A nanobody against bacterial ribosomal protein uL22

The starting design was a nanobody that sat against an acidic face of uL22, a protein of the bacterial large ribosomal subunit. None of these binders was made or assayed, so every structure and binding effect here is a prediction.

Target sequence: MAFAVARARYLRIAPRKLRLVADLIRGKTVEEARTMLAYSLKRGAPLLSKVLESAVANAEYVATERNERIDSEEMLVTWITVDEGPTLRRFRPQPRGRATRIRKRSSHVELWLGEAVEAEEGAGVKATR

Starting nanobody, numbered sequentially rather than by an antibody scheme: DVQLVESGGGVVQPGGSLRLSCVASGYPVSRLYTGWYRQAPGKEREKVAHITTDGLTFYADSAKGRFTISRDESKNTVYLQMNSLRPEDTAAYYCRAILPEEMIRYWGQGTLVTVSS

This is the structural model for those sequences.
Amino acid sequence: MAFAVARARYLRIAPRKLRLVADLIRGKTVEEARTMLAYSLKRGAPLLSKVLESAVANAEYVATERNERIDSEEMLVTWITVDEGPTLRRFRPQPRGRATRIRKRSSHVELWLGEAVEAEEGAGVKATR
Amino acid sequence: DVQLVESGGGVVQPGGSLRLSCVASGYPVSRLYTGWYRQAPGKEREKVAHITTDGLTFYADSAKGRFTISRDESKNTVYLQMNSLRPEDTAAYYCRAILPEEMIRYWGQGTLVTVSS
Repeated sequence: MAFAVARARYLRIAPRKLRLVADLIRGKTVEEARTMLAYSLKRGAPLLSKVLESAVANAEYVATERNERIDSEEMLVTWITVDEGPTLRRFRPQPRGRATRIRKRSSHVELWLGEAVEAEEGAGVKATR
Repeated sequence: DVQLVESGGGVVQPGGSLRLSCVASGYPVSRLYTGWYRQAPGKEREKVAHITTDGLTFYADSAKGRFTISRDESKNTVYLQMNSLRPEDTAAYYCRAILPEEMIRYWGQGTLVTVSS
């Protein structure tokens, strides 16, 4: 069974905002996830697209190392998590001598790909790639 | 279990058209990632097209512009309309489904397409 993982740390986006986009692709095939992210206008979409492509490259690398064939586009996003990263505090000057505190949130992402297995059908079918 | 039965193959002249059908049983096609693969003698099985659960369609470069995948949920059937057929399209064509909730892949028995002058 082939699988692959990709991680991205310190993405400059709030975790709540990134989770909305992550939820769109959880359980989707790579090809569907690519399309959903490409057409999305959410700021998190290009970020997750890069993580997805890294996971695909990792899957293809592992398959080559194991002399296995995979259809990476049919792999599934089996797991994706968005964790809170460091929050940077900044001050923005305001008129009348007051400064406004601003927060620059960040996120860490972990994305897993998995491959569907052949159905168990009887003596004539083998689960091979 | 999902079962897939292909039909619609046959012999056709270059430039001709065929429509392949894949009737699914066991689950609604709207819950499956379904697609068409083909295998010419002595060659590896290759993807032709697929359609996602949400209805998005994807095509191999060799199929773009000539083939159209579609589905009819009322008949639980996936189609491959093949136009402008060429001799290199000669192959056994297989319907394939993935049930994403179980991560299980299913194959049909295949239907033969022969394109010859």

The nanobody's CDR1 and CDR2 met the target around Thr29, Glu31, Glu32 and Thr35, while its framework formed salt bridges with the target's Arg69 and Asp71. CDR3 reached across the target's Glu74 and Leu76, then ran alongside its Val117 to Ala119, backbone to backbone. Each variant was built on the current lead, the best design up to that point, and compared with it.

1. F58S+R96Y changed CDR2's Phe58, which rested against the target's Glu31, and CDR3's Arg96, which formed a salt bridge with its Glu74. The pair was predicted to be neutral, and the starting design remained the lead. Ser58 and Tyr96 hydrogen-bonded to those same glutamates. The binder's Arg105 picked up a salt bridge to Glu74, perhaps compensating for the lost charge.

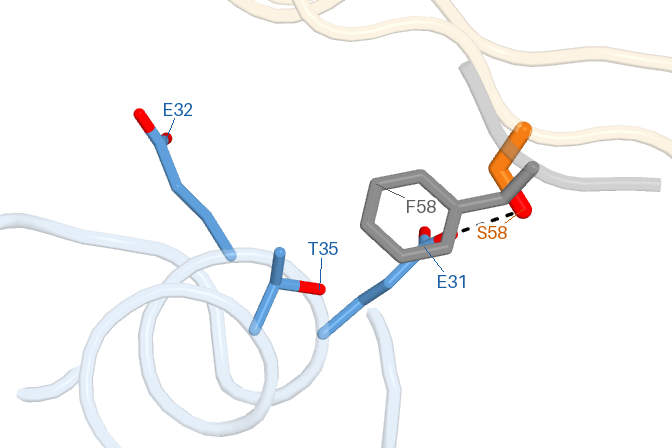
F58S near target Glu31, Glu32 and Thr35, with the old side chain gray, the new one orange and target residues blue. In every panel, a dashed line is a polar contact in that particular model; the text follows the consensus of the predictions, so the two can differ.

2. R105P replaced a CDR3 arginine that paired with the target's Glu118 and made backbone hydrogen bonds to its Val117 and Ala119. This variant was predicted to bind worse and was dropped. It could not be placed reliably on the target. Proline lacks a backbone NH and restricts the chain's shape, so it probably disrupted the backbone pairing.

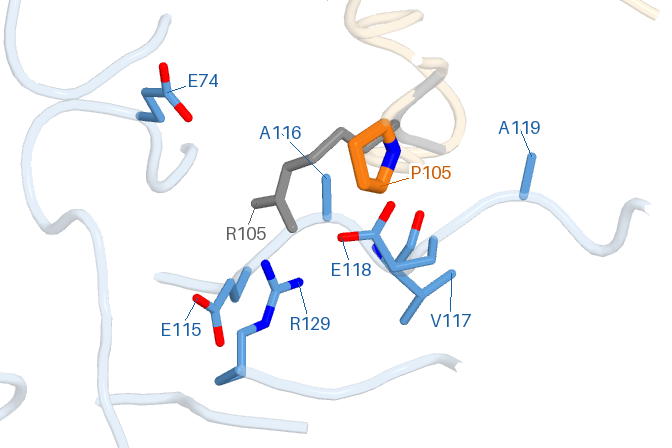
R105P overlaid on the earlier design's pose, beside target Glu115 through Ala119.

3. L56I+I104E altered Leu56 in CDR2, touching the target's Thr35, and Ile104 in CDR3, touching its Ala119. Together they were predicted to be deleterious and were not kept. The binding arrangement became uncertain. An added carboxylate near the target's acidic loop might have been repelled, but the two mutations could not be judged separately.

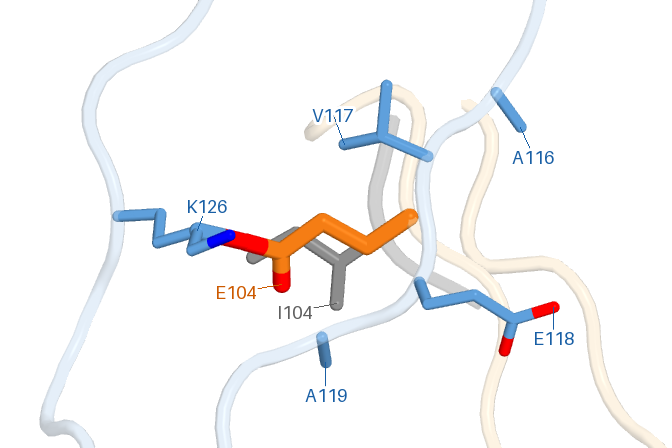
I104E beside target Ala116 through Ala119.

4. F58G removed the ring that lay against the target's Glu31. The mutation was predicted to be harmless, leaving the lead unchanged. Gly58 made no lasting contact, while the binder's Tyr33 gained one with the target's Glu32. The ring was apparently dispensable in this setting.

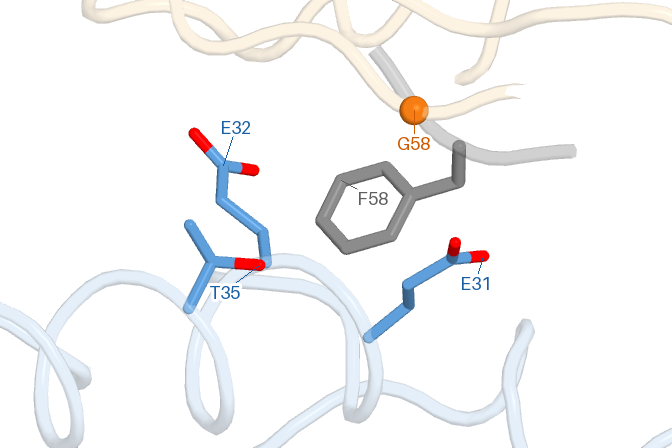
F58G near target Glu31, Glu32 and Thr35.

5. F58L+R105F exchanged that same ring, along with the arginine paired with the target's Glu118. The combination was predicted to boost binding and became the current lead. Leu58 touched the target's Glu31 and Thr35. Phe105 lay along its Ala116, Val117 and Glu118, giving up the salt bridge but keeping the backbone hydrogen bonds. Position 105 therefore did not seem to need a charge, though neither mutation could be credited alone.

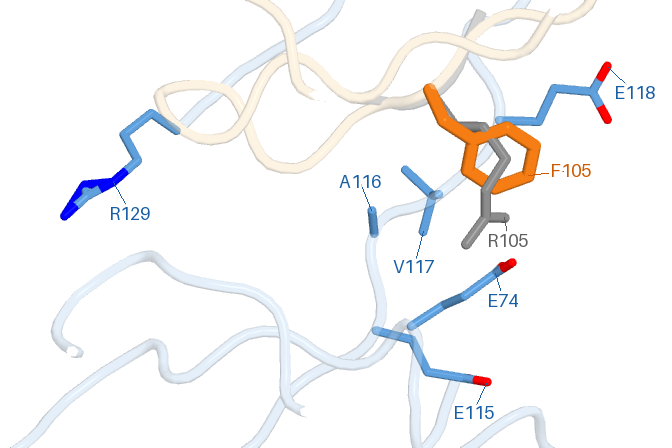
R105F beside target Glu115 through Glu118.

6. M103I+F105R restored the arginine in place of Phe105, which lined the target's Ala116 to Glu118. It also replaced CDR3's Met103, which nestled among the target's Leu76, Thr78 and Gly114. The variant was predicted to bind worse and was discarded. No dependable arrangement emerged. Since Arg105 had been accommodated before, suspicion fell on isoleucine, whose branch near the backbone may have fitted poorly where flexible methionine had reached in.

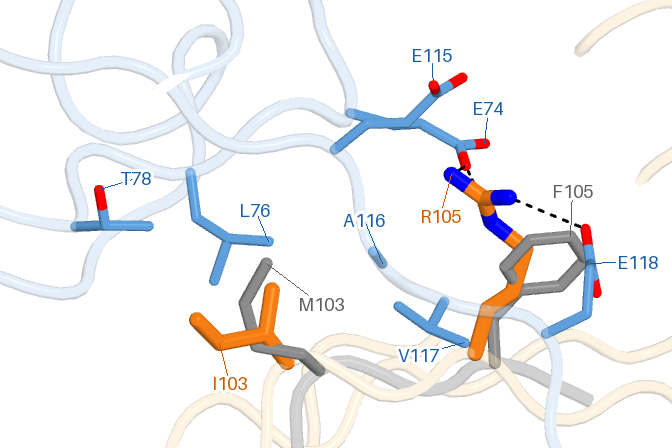
M103I and F105R near target Leu76, Thr78 and Glu115 through Glu118.

7. E101W changed a CDR3 glutamate that had no persistent partner on the target. The effect was predicted to be neutral, and the lead stood. Trp101 reached the target's Gly27, but this peripheral contact seemed to add little.

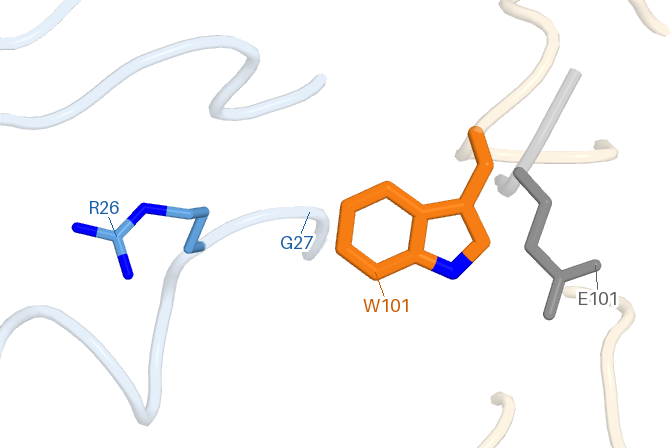
E101W near target Arg26 and Gly27.

8. H50R replaced a CDR2 histidine that only grazed the target's Glu31 and Glu74. It was predicted to be beneficial and was carried forward. Arg50 formed a salt bridge with Glu31, and the binder's Ile98 settled against Glu74. A longer, reliably positive side chain probably suited this cluster of acids better than a short, mostly uncharged one.

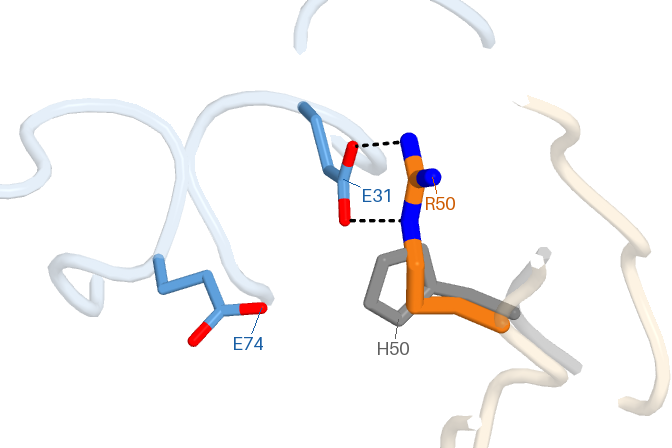
H50R near target Glu31 and Glu74.

9. L56Y put an aromatic ring where leucine touched the target's Thr35. Predicted to diminish binding, it was set aside. Tyr56 found no stable partner, and the binder's Thr52 lost a hydrogen bond to the target's Glu32. The rigid ring may have been too bulky to sit against this helix.

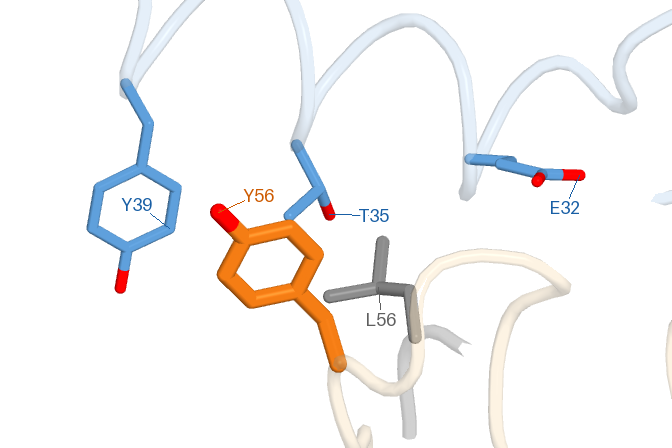
L56Y near target Glu32, Thr35 and Tyr39.

10. L58R introduced a positive charge where leucine met the target's Glu31 and Thr35. This mutation was predicted to be harmful and was not retained. Arg58 formed a salt bridge with Glu31 but no longer touched Thr35. The contacts did not clearly explain the result, although the binder's Arg50 already served Glu31, so another arginine may have been redundant.

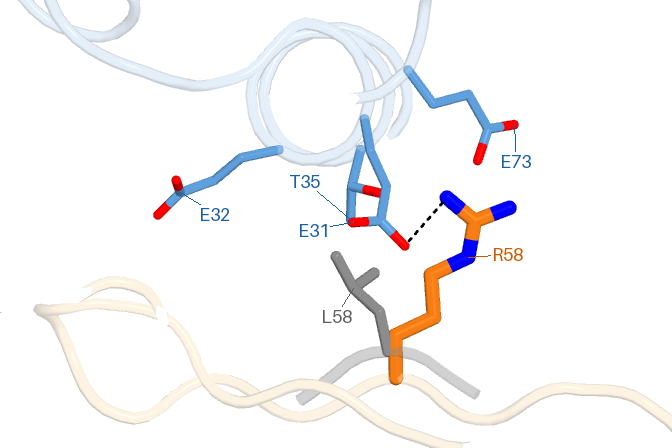
L58R near target Glu31, Glu32, Thr35 and Glu73.

11. L58F+E102R returned phenylalanine to the site beside the target's Glu31 and Thr35, and reversed the charge of CDR3's Glu102, which had no regular contact. The variant was predicted to bind better and took over as the current lead. Phe58 covered the target's Glu31 and Glu32, and the binder's Arg50 gained a salt bridge to its Glu73. Arg102 found no consistent partner. It may have favored the acidic surface from a distance, but its contribution was not isolated.

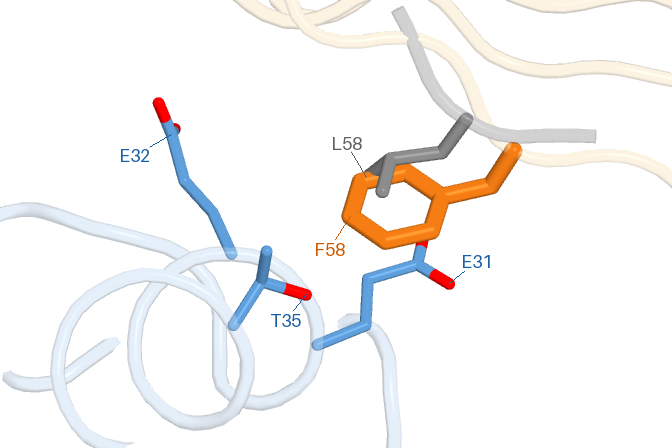
L58F near target Glu31, Glu32 and Thr35.

12. D54S removed a CDR2 carboxylate that paired with the target's Lys28 but also sat close to its Glu32. The mutation was predicted to be helpful and joined the lead. Ser54 hydrogen-bonded to Glu32, and the binder's Arg50 now reached the target's Asp71 too. Turning a repulsion into a hydrogen bond apparently outweighed the lost salt bridge.

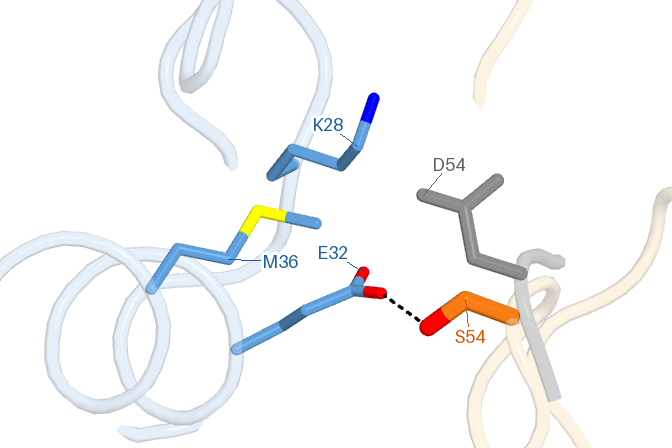
D54S near target Lys28, Glu32 and Met36.

13. F58L+M103L changed the ring against the target's Glu31 and the methionine spanning its Leu76, Thr78, Gly114 and Glu115. The pair was predicted to be deleterious, so the lead stayed. Leu58 still touched Glu31. Leu103 kept its backbone bond but fell short of Gly114 and Glu115, and the binder's Arg50 lost the target's Asp71 and Glu74. Leucine's shorter reach at 103 was a plausible cause, though position 58 may have contributed.

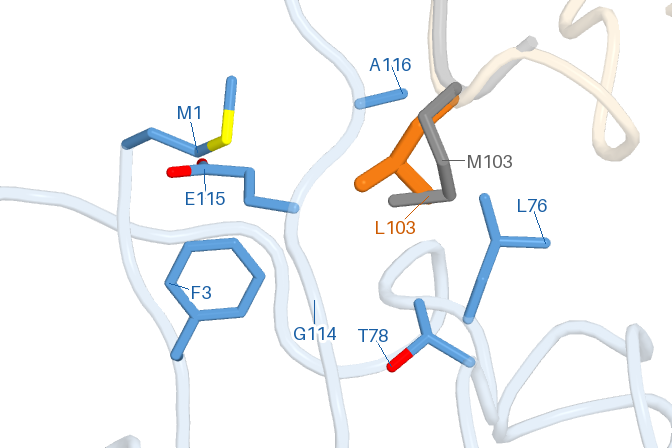
M103L near target Leu76, Thr78 and Gly114 through Ala116.

14. Y33L+R102V replaced CDR1's Tyr33, which lay against the target's Thr29 and hydrogen-bonded to its Glu32, and Arg102, which had no fixed partner. These mutations were predicted to diminish binding and were dropped. Leu33 retained only Thr29, Val102 stayed out of contact, and the binder's Pro100 left the target's Leu76. The missing hydroxyl, the missing positive charge or both could have been responsible.

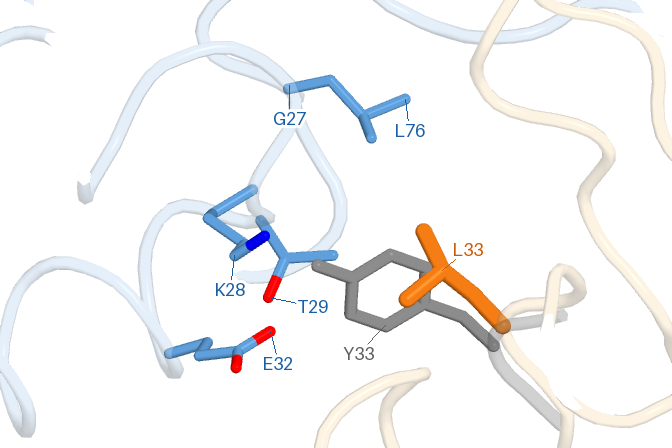
Y33L near target Lys28, Thr29, Glu32 and Leu76.

15. Y33H+R50L changed that tyrosine at the target's Thr29 and Glu32, together with the arginine bridging its Glu31, Asp71, Glu73 and Glu74. The variant was predicted to bind far worse and was rejected. His33 kept Thr29 but lost Glu32, and Leu50 merely brushed Glu31. The binder's Lys47 picked up Glu31 and Glu74 without making good the loss. Given the earlier gain from H50R, removing that charge probably did much of the damage.

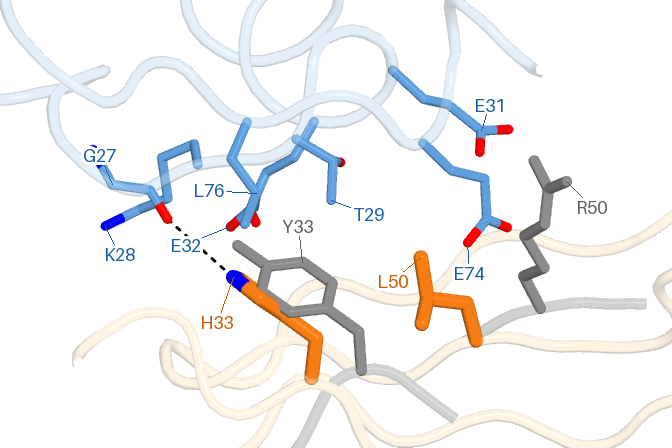
Y33H and R50L near target Thr29, Glu31, Glu32 and Glu74.

16. L56M lengthened the side chain resting on the target's Thr35. It was predicted to be harmless, and the lead kept leucine. Met56 held Thr35 and also reached the target's Glu32. Its flexible chain seemed to fit where tyrosine had not, though the extra contact brought no clear gain.

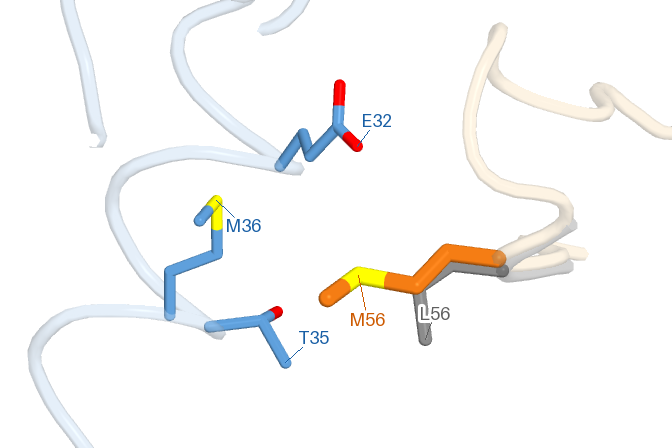
L56M near target Glu32, Thr35 and Met36.

17. F58Y+F105R changed the phenylalanines beside the target's Glu31 and along its Ala116 to Glu118. The combination was predicted to be neutral and was not adopted. Tyr58 hydrogen-bonded to the target's Thr35 and the backbone of Glu31. Arg105 recovered its salt bridge to Glu118 and preserved the backbone pairing. The new polar bonds may only have repaid the cost of shedding water.

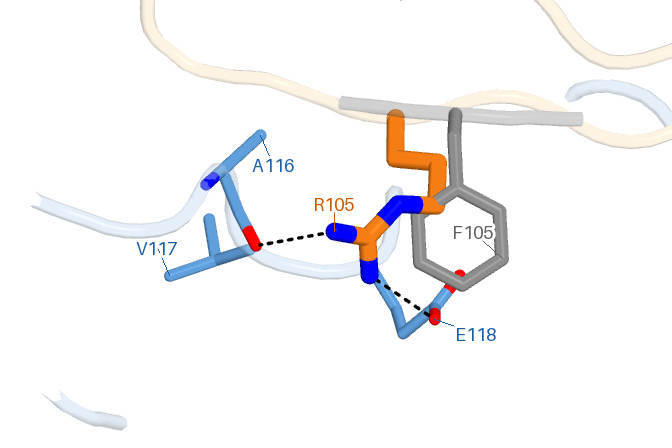
F105R beside target Ala116, Val117 and Glu118.

The best design overall was variant 12, which carried H50R+D54S+E102R+R105F, with position 58 back at phenylalanine. It was predicted to bind far better than the start, with a confidently modelled interface.

Final nanobody: DVQLVESGGGVVQPGGSLRLSCVASGYPVSRLYTGWYRQAPGKEREKVARITTSGLTFYADSAKGRFTISRDESKNTVYLQMNSLRPEDTAAYYCRAILPERMIFYWGQGTLVTVSS

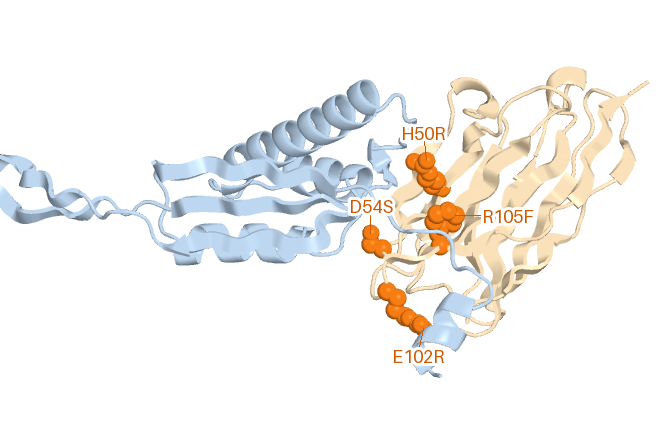
The final complex, with the target pale blue, the binder pale orange and side chains that differ from the start as orange spheres.

Against this target, the predictions favored a long, positive side chain at binder position 50, facing the target's Glu31, Asp71, Glu73 and Glu74. Beside the target's Glu32 they favored uncharged hydrogen-bond donors: serine at 54 and, less certainly, tyrosine at 33. In CDR3 they favored backbone pairing with the target's Val117 and Ala119, supported by phenylalanine or arginine at 105. Methionine appeared best for spanning the target's Leu76, Thr78 and Gly114 from position 103, although its replacements were tried only alongside other mutations. Position 56 accepted leucine or methionine, and position 58 was fairly permissive.

The predictions argued against proline at 105, an acid at 54, tyrosine at 56, arginine at 58 and probably a nonpolar residue at 50. Positive charge seemed most useful where it could reach into the target's acidic cluster, and an added salt bridge did not by itself mean better predicted binding.